The target was an RNA polymerase sigma factor 70 region 4 type 2 domain-containing protein from Alphaproteobacteria, possibly a single domain of it: MLSALNEFNVRPTDTFKITGSGGVVSIHKTKKDGRVESLRVRANGSFQQATRFDPSQISIIERRELEVGMYASGLSQAEIADLLGISQATVSLDLRKAKKR

The starting design was a 93-residue minibinder: DLSNLSFSIPISFNADDLDEEEEKLYQEFVKLLVEGLLQLMDNVEKGKSKKVVRSVKLEDEDLTIKIEVDDDGKLKISVRPPFGELTIKAKVN

Backbone model:
Amino acid sequence: MLSALNEFNVRPTDTFKITGSGGVVSIHKTKKDGRVESLRVRANGSFQQATRFDPSQISIIERRELEVGMYASGLSQAEIADLLGISQATVSLDLRKAKKR
Amino acid sequence: DLSNLSFSIPISFNADDLDEEEEKLYQEFVKLLVEGLLQLMDNVEKGKSKKVVRSVKLEDEDLTIKIEVDDDGKLKISVRPPFGELTIKAKVN
């Protein structure tokens, strides 16, 4: 049993997306106020990762710095977009702007 | 290529005033779907069955999800009993 999945409540009022690649399933839940909760799991239970993002708590500069760190950790731009609830085009622009400063 | 299964499934509910029992149904649906997708990916990686059926017992009837990849590499998901305004769009790469 994947214990993190039991605690990852999905409500009918949430918008969510399930993606899978490389033996990993990800769930991204977007709340009405823009907060994003995500869960990333593997079948054998070897890896379970939960994240939360609240866009009301950071500036655009802070968002860009966060994206740089996520990209450096090996996340794709599409994965970053899902975790932050923004478009991949926005992520691409943010990463280029942070790199040039 | 089935050895490199990937997918994206946007899901939305079209319901505003759900009771506690209906919310439980949606939670169980999501759990079964995630567990089924994980099992399917593991099966495909190991050259096993391209079809997964999972069920959970409810008060009146079982909730059952069937997930399969056909020979064309298309992901098919069905749920029994059918419920609500649930929208599932699946794409396999």
């Amino acid at each position: 049993m994947l214990s993190a999945l039991n605690e990852f409540n999905v409500r009918p009022t949430d918008t969510f997306k399930i993606t899978g690649s490389g033996g990993v399933v990800s769930i991204h839940k977007t709340k009405k106020d823009g907060r994003v909760e995500s869960l990333r799991v593997r079948a054998n239970g070897s890896f379970q990762q939960a994240t939360r993002f609240d866009p009301s708590q950071i500036s655009i500069i802070e968002r860009r710095e966060l994206e740089v760190g996520m990209y450096a950790s090996g996340l794709s731009q599409a994965e970053i977009a899902d975790l932050l609830g923004i478009s991949q085009a926005t992520v691409s622009l943010d990463l280029r702007k942070a790199k040039k400063r | 290529d089935l050895s490199n299964l990937s997918f994206s499934i946007p899901i939305s509910f079209n319901a505003d005033d759900l009771d506690e029992e209906e919310e439980k149904l949606y939670q169980e649906f999501v759990k079964l779907l995630v567990e089924g997708l994980l099992q399917l990916m593991d099966n495909v990686e190991k050259g096993k069955s391209k079809k997964v059926v999972r069920s959970v017992k409810l008060e009146d009837e079982d909730l059952t999800i069937k997930i399969e990849v056909d020979d064309d590499g298309k992901l098919k998901i069905s749920v029994r009993p059918p419920f609500g305004e649930l929208t599932i769009k699946a794409k396999v790469n």

The site comprised the target's strand residues F16–S21, V24–I27, L39, V41 and R42, together with nearby helix and loop residues, including L2, L5, N9–P12 and A43. The binder's first strand paired with target F16, I18 and G20 through backbone hydrogen bonds, while its first helix lay across the largely hydrophobic surface alongside. No experiments were involved; all structures and binding effects were computational predictions. Each trial was built on and compared with the baseline, the best design up to that point.

Trial 1 introduced L38I in the binder's first helix and gave a stronger predicted hit than the baseline. Leucine had touched target L2, V25, V41, R42 and A43, whereas isoleucine kept only V25, V41 and A43. Elsewhere, binder V34 and L37 gained contact with target I18 and binder Y26 with target R11, while binder F13 and M41 lost some packing. The β-branched side chain may have let the helix settle more favorably against the sheet. L38I was carried forward.

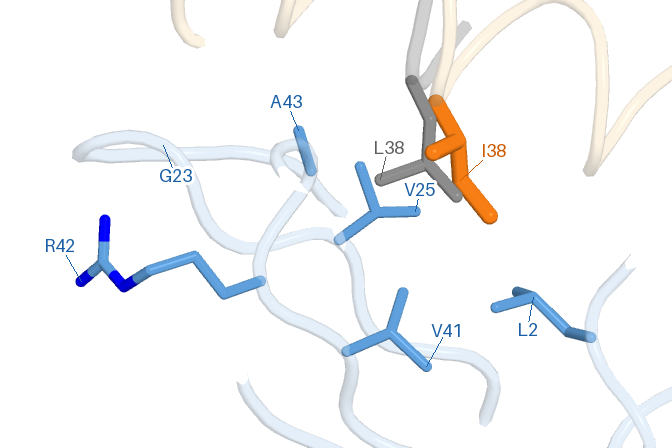
L38I near target V25, V41 and A43, with the old side chain in gray, the new one in orange and target residues in blue. Only one of the repeated predictions is pictured each time, with dashes for its possible hydrogen bonds; the description keeps to bonds found in a majority of the models.

Trial 2 combined I11V in the first strand with L33M in the helix, and the computed affinity stayed about where it was. Valine preserved the backbone hydrogen bond and packing with target F16 but no longer reached I18. Methionine contacted target I18 as leucine had. Both positions remained hydrophobic, which probably explained the tolerance. Neither mutation was kept.

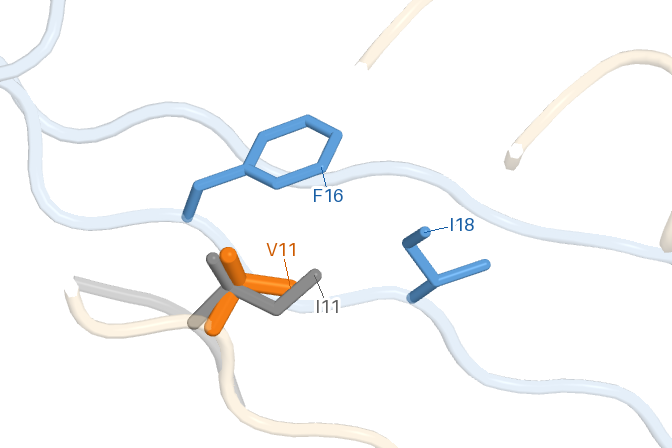
I11V beside target F16 and I18.

Following Q27N in trial 3, the binder was expected to bind about as tightly as the baseline. Glutamine at this helix position had formed a hydrogen bond to target N9. The shorter asparagine instead bonded to the backbone of target V10 and packed against that residue. One polar contact apparently substituted for another, and Q27 was retained.

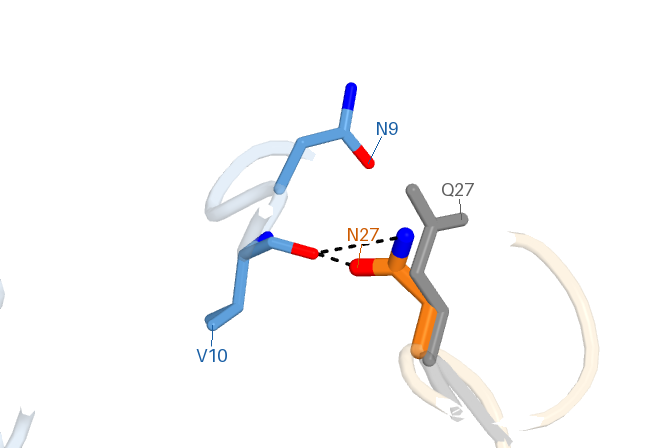
Q27N beside target N9 and V10.

Trial 4 paired F7L in the strand with L37V in the helix, and modelled recognition of the target deteriorated. L7 kept the backbone bond to target G20 and the packing on T19 and G20, but lost I18. V37 still touched target I18 and added V25, while binder M41 lost target G23 and A43. Two smaller side chains may have left the interface underfilled, although their effects could not be separated. Both were discarded.

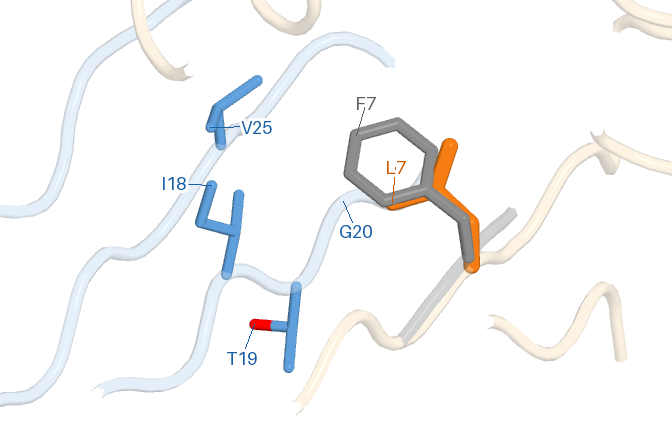
F7L with target I18, T19, G20 and V25.

In trial 5, I11V together with V34F produced a stronger predicted hit. V11 again gave up target I18 while holding F16. In the helix, V34 had touched target L5, I18 and I27, and phenylalanine extended this to V25, S26 and L39. Binder F7 also reached target V25, and binder K31 formed a hydrogen bond to target N6. Because I11V had been part of a neutral pair earlier, the likelier source of the gain was the ring filling a hydrophobic pocket, though V34F was not tested alone. Both mutations entered the baseline.

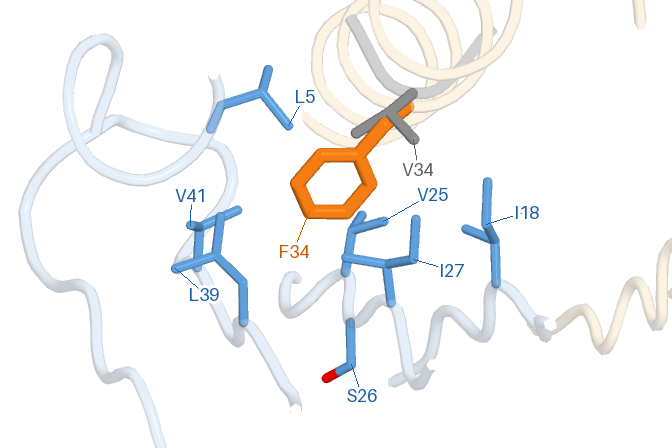
V34F among target L5, I18, V25, S26, I27 and L39.

With L33M alone in trial 6, the predicted affinity was essentially unchanged. Leucine and methionine both packed against target F16 and I18, suggesting that either aliphatic side chain could cover this patch. The baseline kept L33.

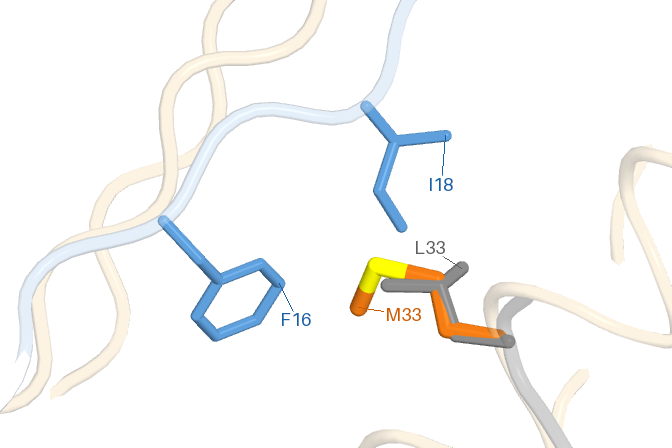
L33M beside target F16 and I18.

After F7Y and the helix mutation Y26L in trial 7, the binder was expected to bind less tightly. Y7 maintained the backbone bond to target G20 but lost I18 and V25, perhaps because its hydroxyl suited those nonpolar neighbors poorly. Y26 had spanned target V10, R11 and P12, whereas leucine reached only V10. Binder M41 also lost target G20, S21 and G23. Either mutation could have been responsible, and neither was adopted.

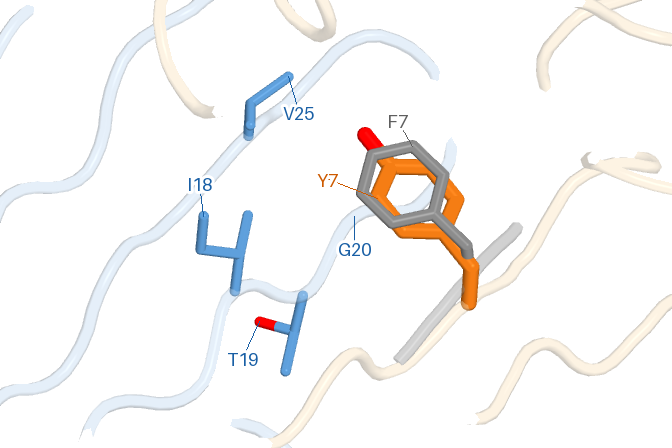
F7Y with target I18, T19, G20 and V25.

Trial 8 tested F34W, and computed recognition continued largely unaltered. Tryptophan reproduced the contacts of phenylalanine and added target V41. However, binder Q27, E35 and E45 lost their respective contacts with target N9, L5 and G23. The pocket seemed to accept a larger ring, with losses at the periphery possibly offsetting any benefit. F34 was retained.

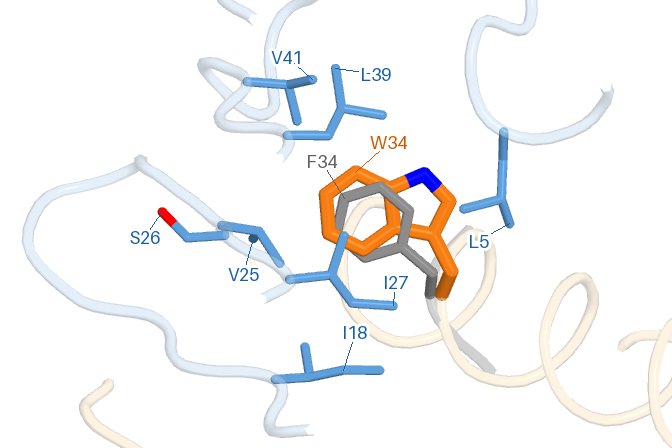
F34W among target L5, I18, V25, I27, L39 and V41.

Trial 9 combined I9W in the strand with F34E and gave a far weaker predicted hit. I9 had formed a backbone hydrogen bond with target I18, and F34 had occupied the hydrophobic pocket. The mutant could not be placed reliably on the target, so its contacts were unknown. Burying a carboxylate is generally costly, and tryptophan may have crowded the strand pairing, but neither effect was isolated. The pair was dropped.

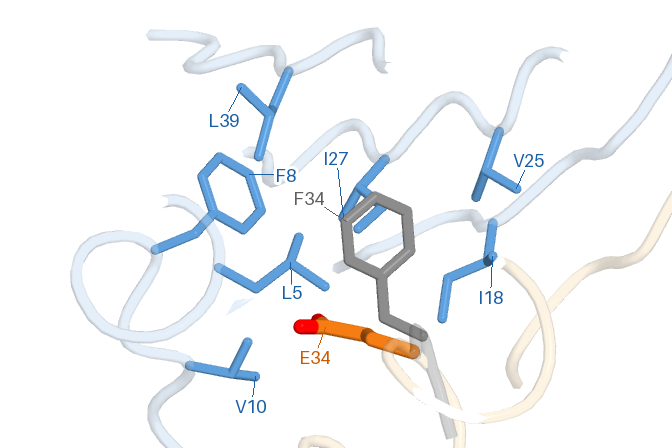
F34E with target L5, I18, V25, I27 and L39.

With the helix mutations E23D and L33Y in trial 10, the modelled affinity fell sharply. E23 had formed a salt bridge with target R11 and packed on P12, while the shorter aspartate only grazed them. Y33 contacted target F16 and I18 as leucine had. The lost salt bridge was the more visible explanation, although a poor fit of the bulkier, more polar tyrosine could not be excluded. The baseline was unchanged.

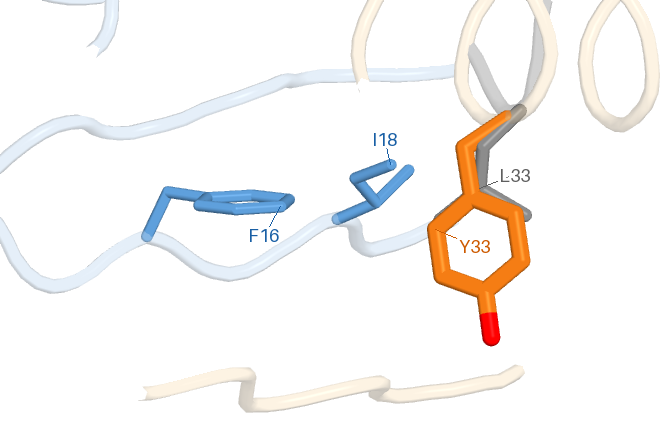
L33Y beside target F16 and I18.

Following F7T and I9T in trial 11, the binder was predicted to bind much less tightly. F7 had packed on target I18, T19, G20 and V25, and its backbone had bonded to G20. T7 instead bonded to the backbone of target I18, the former partner of position 9, and T9 made only marginal contact with target F16. Binder L5 took over G20, and binder V11 lost its backbone bond to F16. The strand had thus slipped by two residues, plausibly because small polar side chains no longer held it in register. Neither mutation was kept.

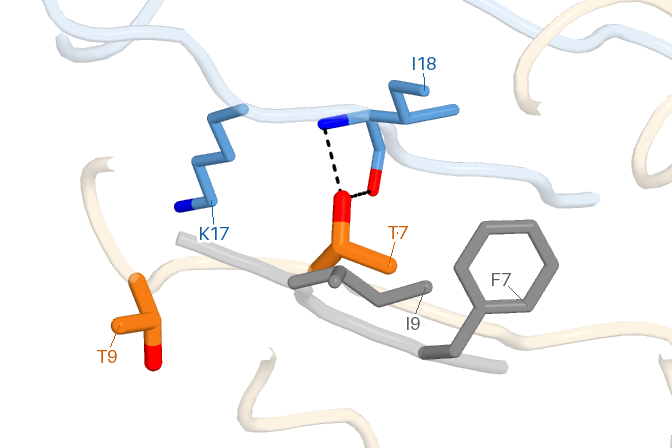
F7T and I9T near target K17 and I18, with the old binder laid onto the new pose.

Trial 12 introduced I9V and R80K, and predicted recognition remained about the same. V9 preserved the backbone bond to target I18, consistent with valine being a similarly hydrophobic strand former. Position 80, in the binder's fourth strand, had no persistent target contact as either residue. The pair was not adopted.

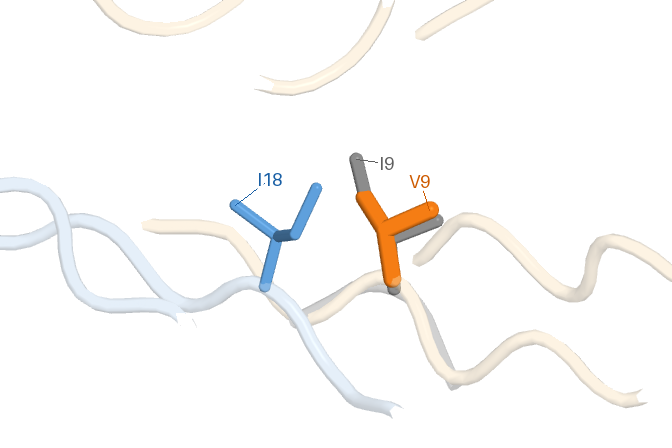
I9V beside target I18.

In trial 13, L37W gave a weaker predicted hit than the baseline. Both side chains packed on target I18, and binder I9 gained contact with it as well, so the contacts did not explain the decline. The indole may have been too bulky for this position. L37 was retained.

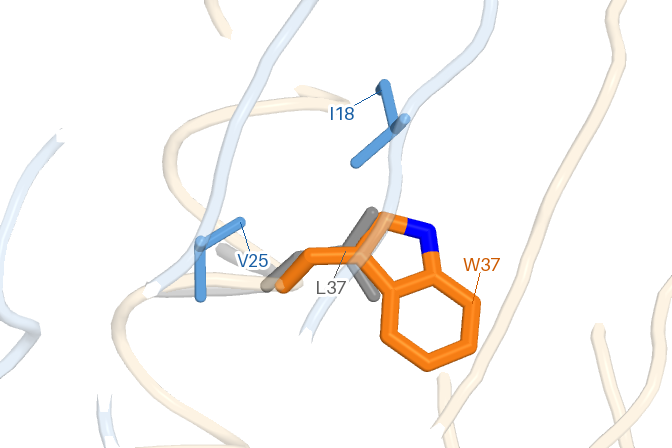
L37W near target I18 and V25.

With F7N and I9V in trial 14, the computed affinity dropped steeply, and no reliable bound arrangement emerged. Since I9V had been tolerated in trial 12, the probable cause was F7N. A small polar amide would be a poor replacement for the ring that had covered target I18 and V25. Both mutations were discarded.

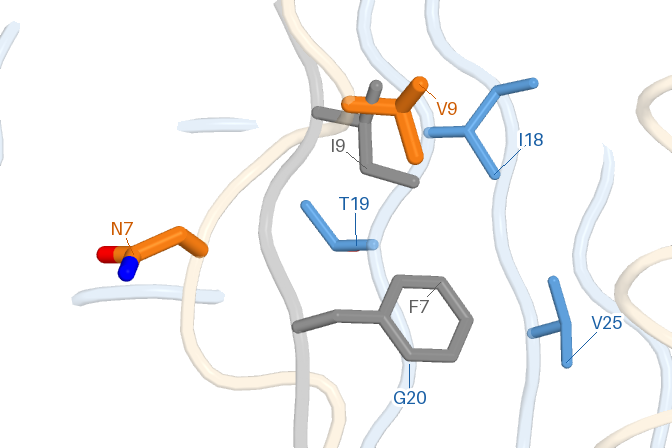
F7N and I9V with target I18, T19, G20 and V25.

After I9V and P10T in trial 15, the binder was expected to bind more tightly. V9 kept the backbone bond to target I18. P10 had only brushed target F16 and K17, whereas threonine packed against K17. Binder A15 gained contact with target P12, although binder V11 lost its backbone bond to F16. The earlier neutral result with I9V pointed toward P10T, and threonine generally suits a β-strand better than proline does. Both mutations were carried forward.

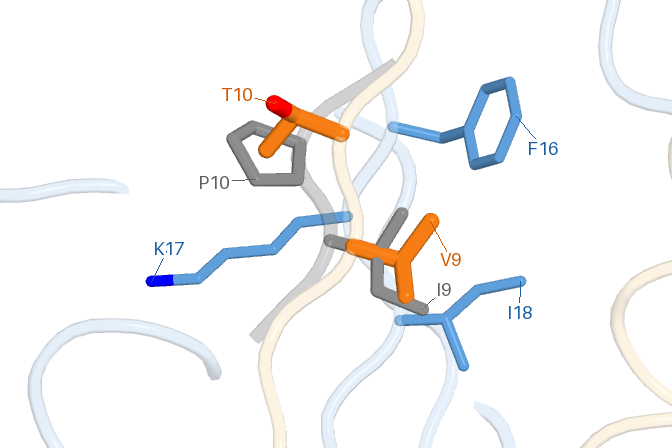
I9V and P10T beside target F16, K17 and I18.

Trial 16 tested the loop mutations N14L and E85D, and modelled recognition showed little change. Neither position contacted the target consistently before or after mutation, which probably accounted for the result. Binder A15 lost its contact with target P12. The baseline was retained.

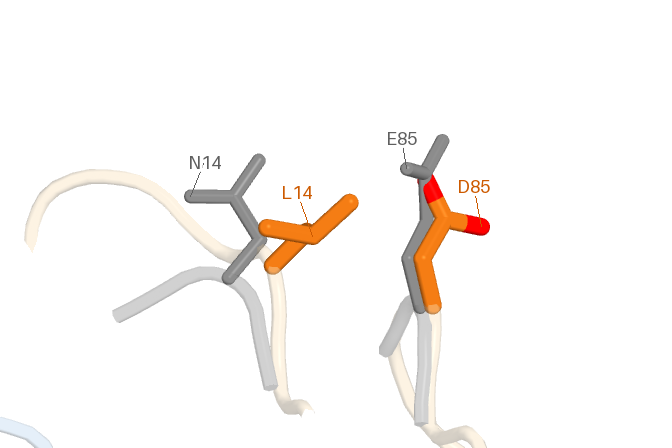
N14L and E85D, with no target residue close enough to be drawn.

The best design came from trial 15 and carried I9V, P10T, I11V, V34F and L38I. It was predicted to bind far better than the starting design, with a confidently modelled interface.

Its sequence was: DLSNLSFSVTVSFNADDLDEEEEKLYQEFVKLLFEGLIQLMDNVEKGKSKKVVRSVKLEDEDLTIKIEVDDDGKLKISVRPPFGELTIKAKVN

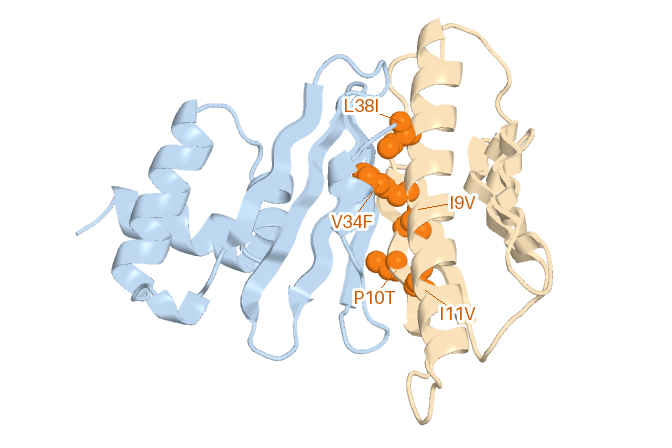
The final complex, with the target in pale blue, the binder in pale orange and side chains that differ from the start as orange spheres.

Overall, the predictions favored a binder strand paired with target I18 and G20, beside a helix covering the adjoining hydrophobic surface. In the strand, they favored phenylalanine at position 7 over target I18 and V25, valine or isoleucine at 9 and 11, and threonine at 10 against target K17. In the helix, they favored a large aromatic at 34 in the pocket lined by target L5, I18, V25, I27 and L39, leucine or methionine at 33, leucine at 37 and isoleucine at 38. At the edge, the best design kept E23 paired with target R11 and Y26 along the same loop, and position 27 accepted either amide. The predictions argued against tryptophan at 37 and, from paired mutations only, against smaller or more polar residues at 7, a charge at 34, a shorter acid at 23, tryptophan or threonine at 9, leucine at 26, tyrosine at 33 and valine at 37.